# Fitting a nanobody to an acidic site on a Pseudomonas DUF7683 protein

An acidic protein surface is comfortable in water, and a binder that covers its carboxylates must offer salt bridges or hydrogen bonds in exchange. That is the problem posed by this DUF7683 domain-containing protein from Pseudomonas, whose site mixes acidic side chains with hydrophobic ones and exposed backbone.

Target sequence: MKHVIEVFDRQTEDLLLTVDVPASRRKALRALMNWQQPDDEFDGHDLSSEQVKVLEDWTGKSLLGANNVVQLVCTE

Starting nanobody: QVQLQESGGGLVQAGSSLRLACAATGSTDNIAFMGWYRQAPGKQRGMVAIIDRDGSAVYADSVKGRFTISRDNAKNTVYLQMNSLKPEDTATYYCHANDSTRPKGRRNIIKYWGQGTQVTVSS

The two are predicted to dock like this:
């Protein structure tokens, strides 16, 4: 199981960027998302600006933008 | 659409084993996760186990070491091997699948549920 950050254009809804969350960050990711249930990690989550800023730090990628929608998903 | 059909439930004595199966039919190409949830009378439905296409699984703490989830991707079927059954395992067991589609825009997670199969464990 792998967590992926997906960045979309707000108007066109096109996928702009896909970035993997490092496996070394799995515990920190659970804390960042404040998941309350064991299965929350399998849903799609829209990310707040604060969460995106942390993920930019972990990945070294620019994710935040006025016209961006950023989602965290779990893939196989 | 995806249809889920459970089988294998029943009445057994504590310490016994059961194997549940759930076959997915219909538009199954985008099913990423399959699994089992259960609901006992007076309680909320809770996760038992979830498995991805690669066979990686997550279990509820209450079933770790006793239950094993497995998946046959060719048949779109998920299994739950339940060993060392306890009376507290008595519940309706529901098959679950996550379908991930993206015709355009954000990934759309669609959740499907089976009808449920009863497992009763007597002391």
């Amino acid at each position: 199981m792998k967590h992926v950050i997906e960045v979309f254009d707000r108007q066109t809804e096109d996928l702009l960027l896909t970035v993997d969350v490092p496996a070394s960050r799995r515990k920190a990711l659970r804390a960042l998302m404040n998941w309350q249930q064991p299965d929350d990690e399998f849903d799609g989550h829209d990310l707040s600006s604060e969460q995106v800023k942390v993920l930019e730090d972990w990945t070294g990628k620019s994710l935040l933008g006025a016209n961006n929608v950023v989602q965290l998903v779990c893939t196989e | 659409q995806v249809q889920l059909q459970e089988s294998g439930g029943g009445l057994v004595q504590a310490g016994s084993s059961l194997r549940l199966a759930c076959a997915a039919t219909g538009s199954t190409d985008n099913i990423a996760f399959m699994g089992w949830y259960r609901q006992a009378p007076g309680k909320q439905r809770g996760m038992v186990a979830i498995i991805d296409r690669d066979g990686s699984a997550v279990y509820a703490d209450s079933v770790k070491g006793r239950f094993t989830i497995s998946r046959d991707n060719a048949k779109n079927t998920v299994y739950l091997q339940m060993n060392s059954l306890k009376p507290e395992d008595t519940a309706t067991y529901y098959c679950h699948a996550n379908d991930s589609t993206r015709p355009k825009g954000r990934r759309n997670i669609i959740k499907y549920w089976g009808q449920g199969t009863q497992v009763t464990v007597s002391s």

All structures and outcomes here are computed rather than measured, with a model's score for the interface standing in for binding. Each candidate makes one or more swaps in the reference, the best design so far, and is compared with it. Numbering is sequential along each chain, and residues belong to the nanobody unless marked as the target's.

## Tryptophan in place of Val58

What does a large aromatic do in CDR2, the second binding loop?

Prediction: Binding is expected to be weaker. Val58 rests against target Met1 and Phe42, and with tryptophan the model cannot place the nanobody reliably. The rigid indole may be too bulky here.

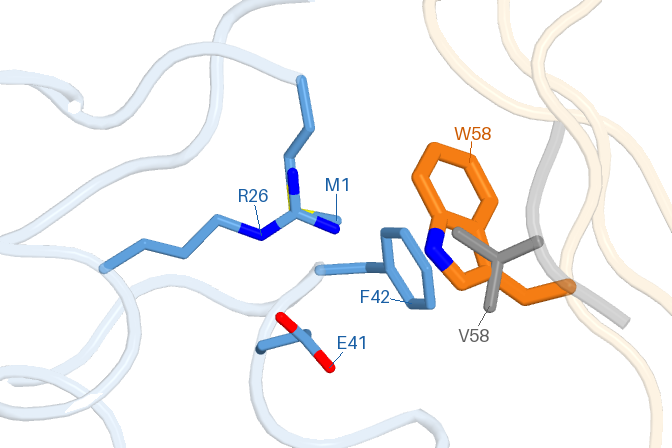
Tryptophan (orange) in place of Val58 (gray), with target Met1, Arg26, Glu41 and Phe42 (blue). Dashes in these pictures mark polar contacts in a single prediction; the text follows the consensus of the predictions, so the two can differ.

## Glutamine in place of Ile50, tyrosine in place of Lys111

How do two neutral, polar replacements fare?

Prediction: This candidate is inferior by the score, and its pose is uncertain. In the reference, Ile50 touches target Phe42 and Lys111 forms a salt bridge with target Asp43. Giving up either hydrophobic surface or charge could be responsible.

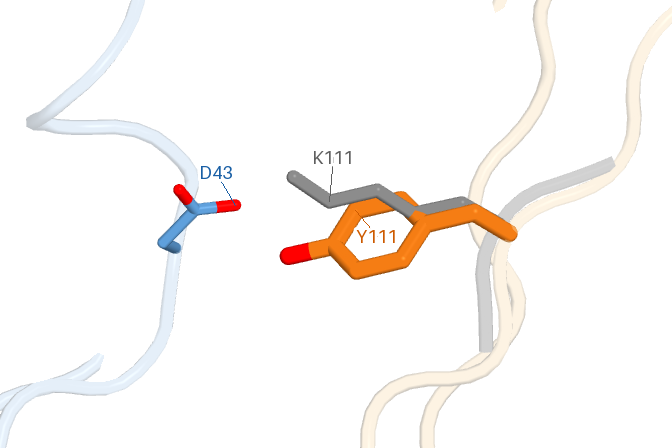
Tyrosine in place of Lys111, overlaid on the reference pose beside target Asp43.

## Lysines in place of Arg102 and Arg107

Are positive side chains interchangeable in CDR3?

Prediction: The lysine version is less likely to bind, by the model. Both arginines pair with target Glu6, while Arg107 also touches target Val73 and hydrogen-bonds through its backbone to target Gln71. No dependable pose emerges. Since charge is preserved, arginine's broad guanidinium group may matter at one or both positions.

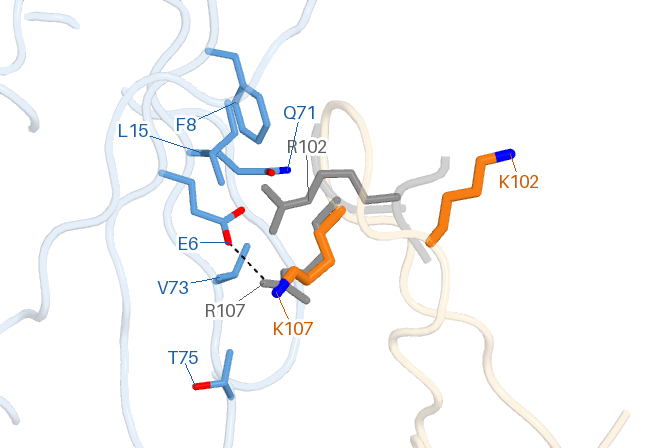
Lysines in place of Arg102 and Arg107, with target residues including Glu6, Gln71 and Val73.

## Glycine in place of Lys104

What happens when this side chain is removed?

Prediction: The score is about the same, so the reference stays. Glycine gives up a salt bridge to target Asp14 and a hydrogen bond to the backbone of target Thr12, and its neighbours lose contacts with target Glu13 and Gln71. The contacts do not explain why this costs so little.

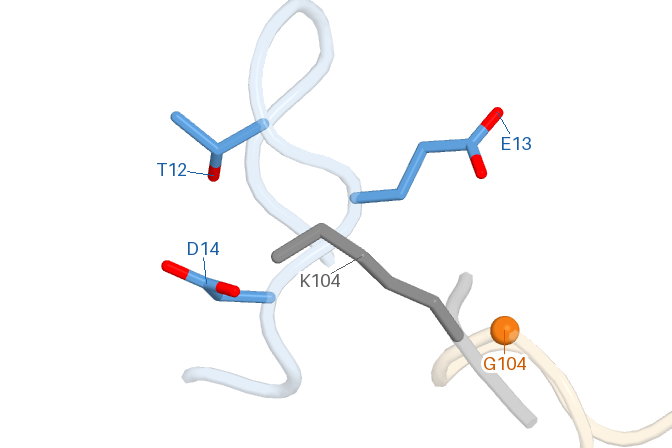
Glycine in place of Lys104, with target Thr12, Glu13 and Asp14.

## Leucine in place of Thr101

Does a more hydrophobic residue suit this part of CDR3?

Prediction: Modelled binding is stronger, and this becomes the reference. Threonine has no lasting target contact, whereas leucine lies against target Thr75, plausibly burying more nonpolar surface. Among other shifts, Asn98 and Ser100 gain hydrogen bonds to the target backbone, while Asp52 and Lys104 lose theirs.

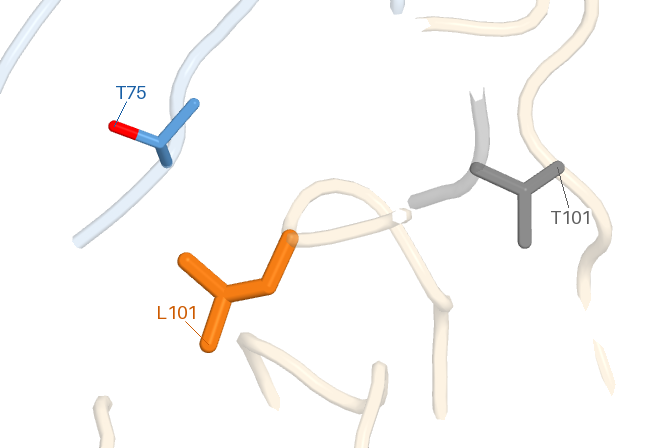
Leucine in place of Thr101 beside target Thr75, with the old binder overlaid on the new pose.

## Leucine in place of Phe33, methionine in place of Arg102, valine in place of Gly105

How do aliphatic side chains fare across CDR1 and CDR3?

Prediction: This candidate is far inferior by the score and has no trustworthy pose. In the reference, Phe33 nestles among target Met1, Phe42, Cys74, Thr75 and Glu76, Arg102 pairs with target Glu6, and Gly105 only grazes the surface. Losing the ring, losing the charge or crowding the loop could each hurt.

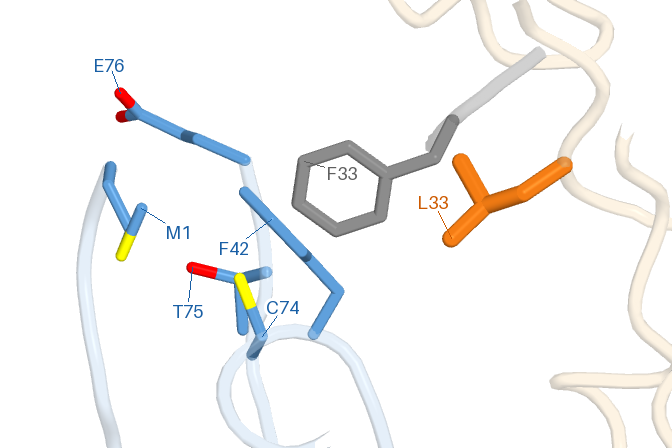
Leucine in place of Phe33, with target Met1, Phe42 and Cys74 through Glu76.

## Lysines in place of Arg107 and Ile109

What does extra positive charge do against this acidic target?

Prediction: Computed binding is much weaker. In the reference, Arg107 pairs with target Asp46 and touches target Phe8 and Val69, while Ile109 covers target Val73. The candidate's placement is unresolved, but a charge beside that valine could be costly, as could losing the arginine.

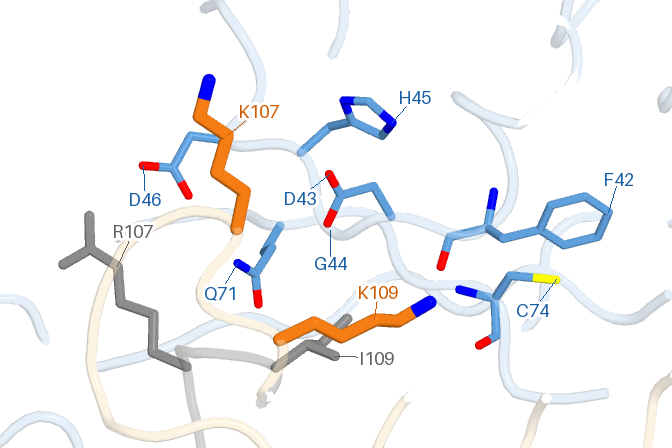
Lysines in place of Arg107 and Ile109, overlaid on the reference pose with target Phe42 through Asp46, Gln71 and Cys74.

## Aspartate in place of Ser56, arginine in place of Val58, glutamine in place of Asn98

What comes of longer polar side chains at these positions?

Prediction: The candidate is expected to be a stronger binder, and all three swaps carry forward. Unlike serine, Asp56 engages target Met1, hydrogen-bonding to its backbone. Arg58 keeps valine's contact with target Phe42 and also reaches that methionine, despite the like charge of target Arg26 nearby. Gln98 preserves the bond to the backbone of target Phe42.

Elsewhere, Asp52 regains its bond to target Met1 and Arg53 engages target Glu76, though Ser100 loses its bond to target Cys74. A firmer hold on both ends of the target chain may explain the gain.

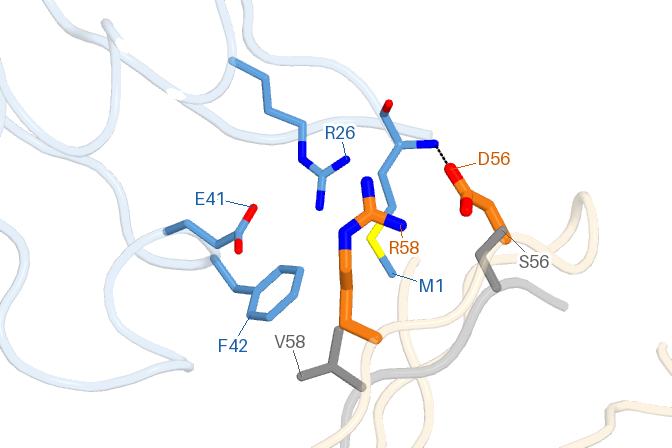
Arginine in place of Val58 and aspartate in place of Ser56, with target Met1, Arg26, Glu41 and Phe42.

## Asparagine in place of Ser100, isoleucine in place of Pro103

How does CDR3 respond to gaining an amide and shedding a proline?

Prediction: The pair is superior by the score and joins the reference. Asn100 hydrogen-bonds to the backbone of target Cys74, which the shorter serine no longer holds steadily. That bond is a plausible cause. Neither residue at 103 makes a lasting contact, although removing proline could alter the loop's shape.

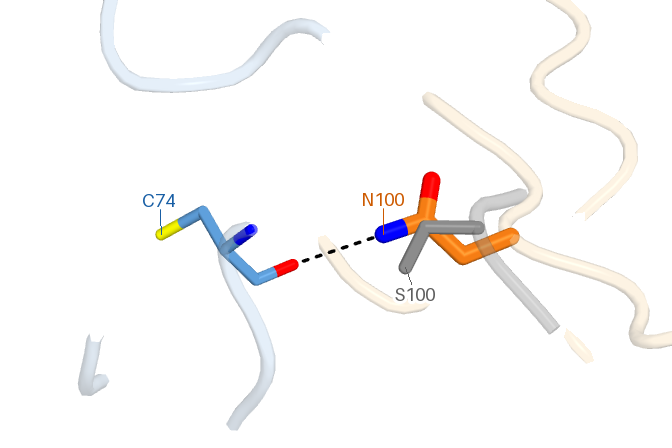
Asparagine in place of Ser100, with target Cys74.

## Leucine in place of Phe33, asparagine in place of Asp54

What follows from two seemingly conservative swaps?

Prediction: The model makes binding much less likely and settles on no clear pose. Asp54 only brushes target Glu76, whereas Phe33 contacts target Met1, Phe42, Cys74 and Thr75. Suspicion falls on leucine, which lacks the ring's broad face, though the swaps are not separated.

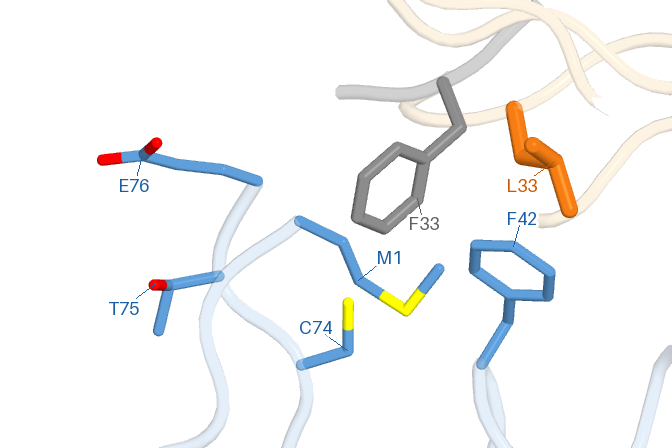
Leucine in place of Phe33, amid target Met1, Phe42 and Cys74 through Glu76.

## Proline in place of Lys104, lysine in place of Asn108

What if CDR3 gains a proline and its lysine moves along the loop?

Prediction: Binding is expected to be stronger, making this the reference. Lys104 by now only skims target Thr12 and Glu13, while proline sits against that glutamate. Gly105 gains a backbone-to-backbone hydrogen bond with it, and Arg102 settles against target Phe8 and Leu15, although some packing elsewhere is lost.

Proline may hold the loop in a suitable shape. Position 108 has no persistent contact before or after, but its new charge could also contribute.

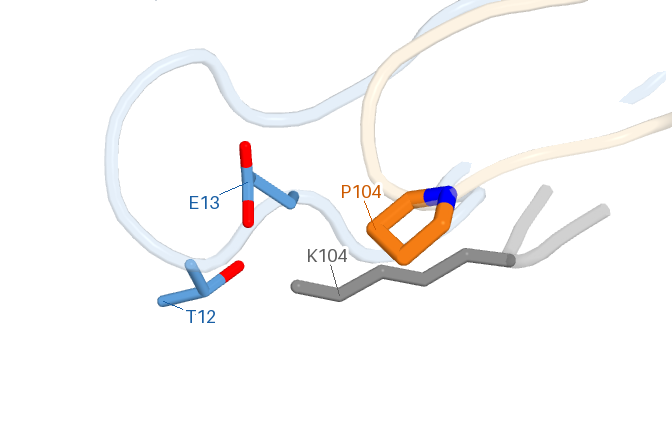
Proline in place of Lys104, with target Thr12 and Glu13.

## Methionine in place of Ile50, histidine in place of Arg53, tyrosine in place of Lys111

Can different side chains serve the same target partners?

Prediction: This is expected to be a weaker binder. Met50 keeps the contact with target Phe42, but His53 hardly reaches target Glu76, where arginine supplies packing, a backbone hydrogen bond and a salt bridge. Tyr111 trades the salt bridge with target Asp43 for a hydrogen bond. The lost charge pairs are the likeliest cause.

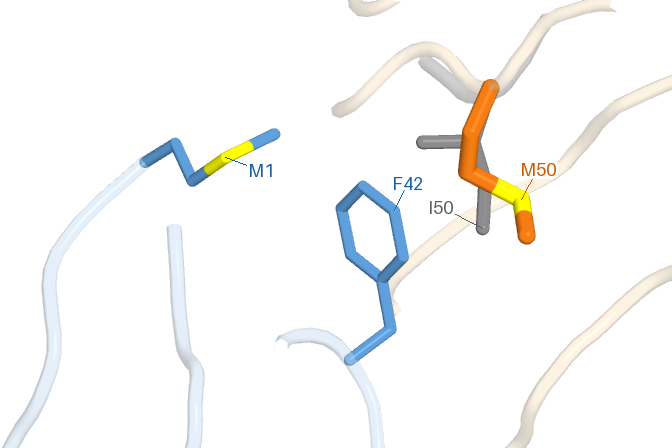
Methionine in place of Ile50, with target Met1 and Phe42.

## Serine in place of Phe33, leucine in place of Pro104

What happens when both rings give way to open chains?

Prediction: Modelled binding is far weaker, with no reliable placement. Serine is probably too small and polar to fill phenylalanine's space between target Met1, Phe42 and Cys74. Leucine also removes proline's backbone constraint beside target Glu13.

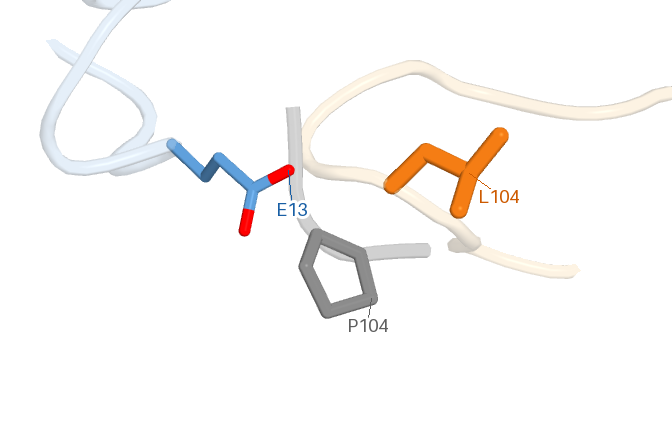
Leucine in place of Pro104, overlaid on the reference pose beside target Glu13.

## Lysine in place of Asp54

Does reversing a charge near the target's last residue matter?

Prediction: Computed binding is essentially unchanged, and the reference keeps aspartate. Both side chains make only glancing contact with target Glu76. Without a steady salt bridge, water probably screens much of the attraction.

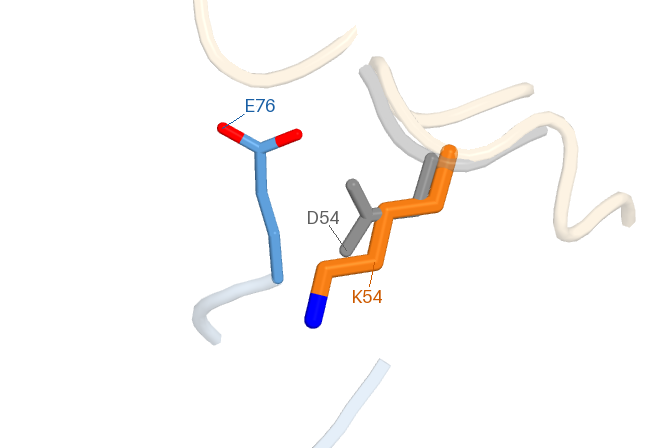
Lysine in place of Asp54, with target Glu76.

## Histidine in place of Phe33, tyrosine in place of Pro104

How do other rings perform at these positions?

Prediction: They are far inferior by the score, and the pose is uncertain. Histidine is smaller and more polar than phenylalanine, so it may suit target Met1 and Phe42 poorly. Tyrosine could separately disturb the loop where proline meets target Glu13.

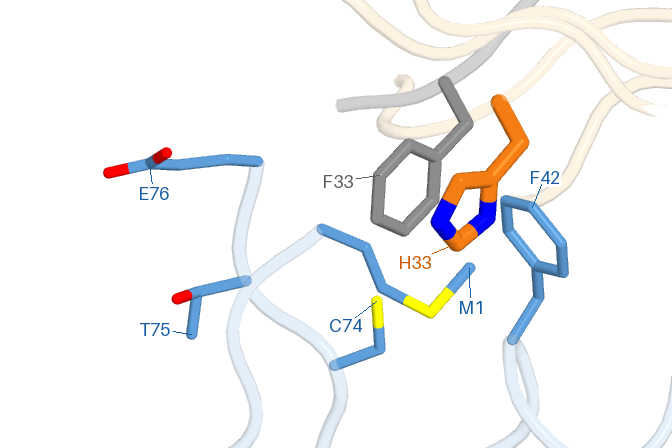
Histidine in place of Phe33, with target Met1, Phe42 and Cys74 through Glu76.

## Glutamate in place of Phe33, isoleucine in place of Ala57, lysine in place of Arg106

What does a swap in each binding loop produce?

Prediction: The candidate is much less likely to bind, by the model, which finds no convincing arrangement. Glutamate would put a charge into Phe33's largely hydrophobic surroundings. Ala57 scarcely meets target Met1, but Arg106 pairs with target Asp46 and lies against target Gln71, so the damage may have several sources.

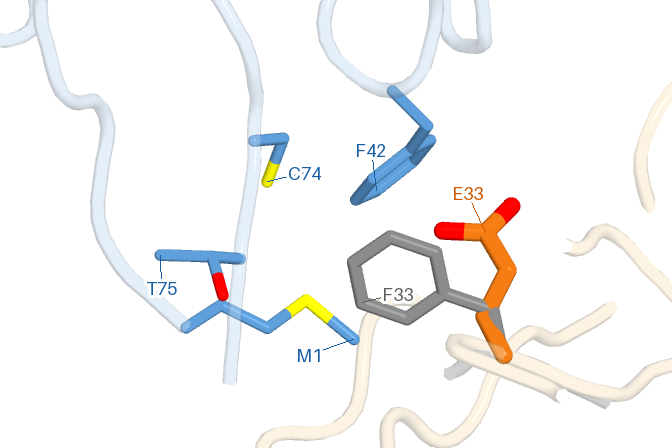
Glutamate in place of Phe33, overlaid on the reference pose with target Met1, Phe42, Cys74 and Thr75.

## Glutamate in place of Ala32, serine in place of Arg58

What is the effect of lengthening one side chain and shortening another?

Prediction: The two designs score about level, and the reference stands. Glu32 adds packing and hydrogen bonds at target Thr75 and Glu76, where alanine has little contact, but brings like charges together. Ser58 retains target Phe42 while losing target Met1 and Arg26, and Phe33 loses target Thr75. Gains and losses may cancel.

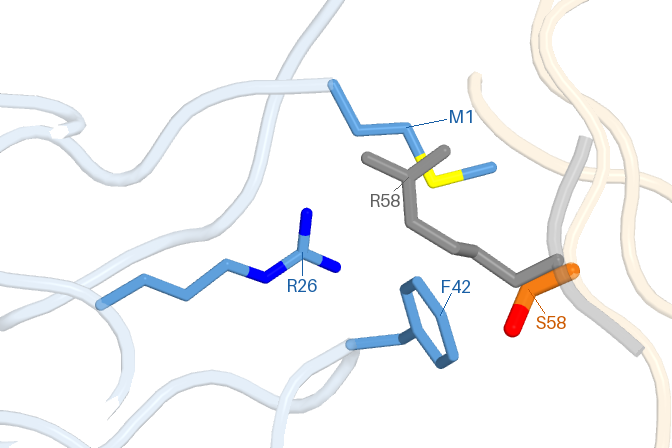
Serine in place of Arg58, with target Met1, Arg26 and Phe42.

## Glutamate in place of Asp52, histidine in place of Arg106

How do a longer acid and a shorter base fare?

Prediction: A much weaker binder is expected, and its pose is unresolved. Asp52 hydrogen-bonds to the backbone of target Met1, a geometry that an extra carbon could upset. Histidine, mostly neutral, is unlikely to reproduce arginine's salt bridge with target Asp46.

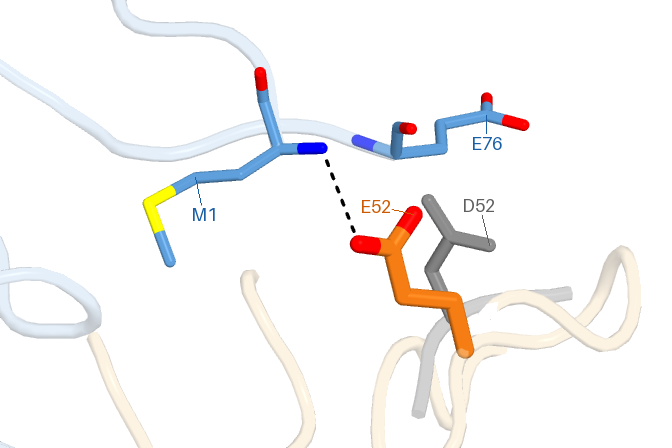
Glutamate in place of Asp52, with target Met1 and Glu76.

## Methionine in place of Asn100, glutamate in place of Arg106

What do a nonpolar swap and a charge reversal do in CDR3?

Prediction: The result is far inferior by the score. Met100 touches target Thr75 but gives up the hydrogen bond to target Cys74. Glu106 has no stable contact, possibly because arginine's partner, target Asp46, repels it. Arg53 also loses its hold on target Glu76, suggesting that the disturbance spreads.

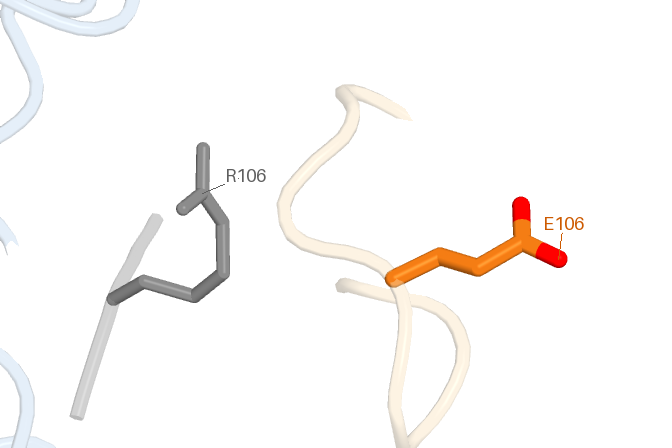
Glutamate in place of Arg106, with the old binder overlaid on the new pose and no target residue close enough to draw.

## What this target wants from a binder

The best design is the candidate that introduces Pro104 and Lys108, which also inherits Asp56, Arg58, Gln98, Asn100, Leu101 and Ile103. Its predicted binding is far stronger than the starting nanobody's, and its interface is modelled with confidence.

Final sequence: QVQLQESGGGLVQAGSSLRLACAATGSTDNIAFMGWYRQAPGKQRGMVAIIDRDGDARYADSVKGRFTISRDNAKNTVYLQMNSLKPEDTATYYCHAQDNLRIPGRRKIIKYWGQGTQVTVSS

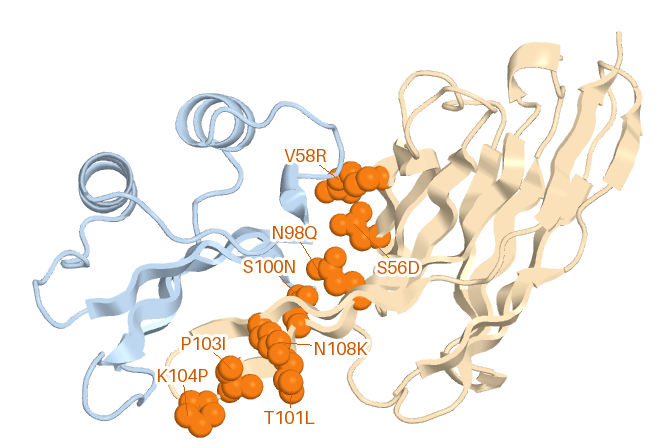
The final complex, with the target pale blue, the nanobody pale orange and side chains that differ from the start as orange spheres.

The predictions favor a hydrophobic centre, with Phe33 against target Met1, Phe42, Cys74 and Thr75, supported by Met47 and Ile50. Every candidate lacking Phe33 scores far lower, although each also carries other swaps.

Around that centre, they favor positive side chains with definite partners: Arg53 with target Glu76, Arg106 with target Asp46, Arg107 with target Glu6 and Lys111 with target Asp43. Polar side chains hold the exposed backbone, with Asp52 and Asp56 at target Met1, Gln98 at target Phe42 and Asn100 at target Cys74, while framework Tyr37 hydrogen-bonds to target Asp39.

In CDR3, the model prefers leucine to threonine at 101, the only gain traced to a single swap. It also favors the loop in which Pro104 and Gly105 meet target Glu13 and Arg102 lies against target Phe8 and Leu15.

The predictions argue against tryptophan at 58 and, on the evidence of combined swaps, against replacing Phe33, putting a charge at 109 or exchanging the salt-bridging arginines, even for lysine. Charge at the fringe, as at 54, makes little computed difference: the model appears to reward it where the side chain can reach a partner.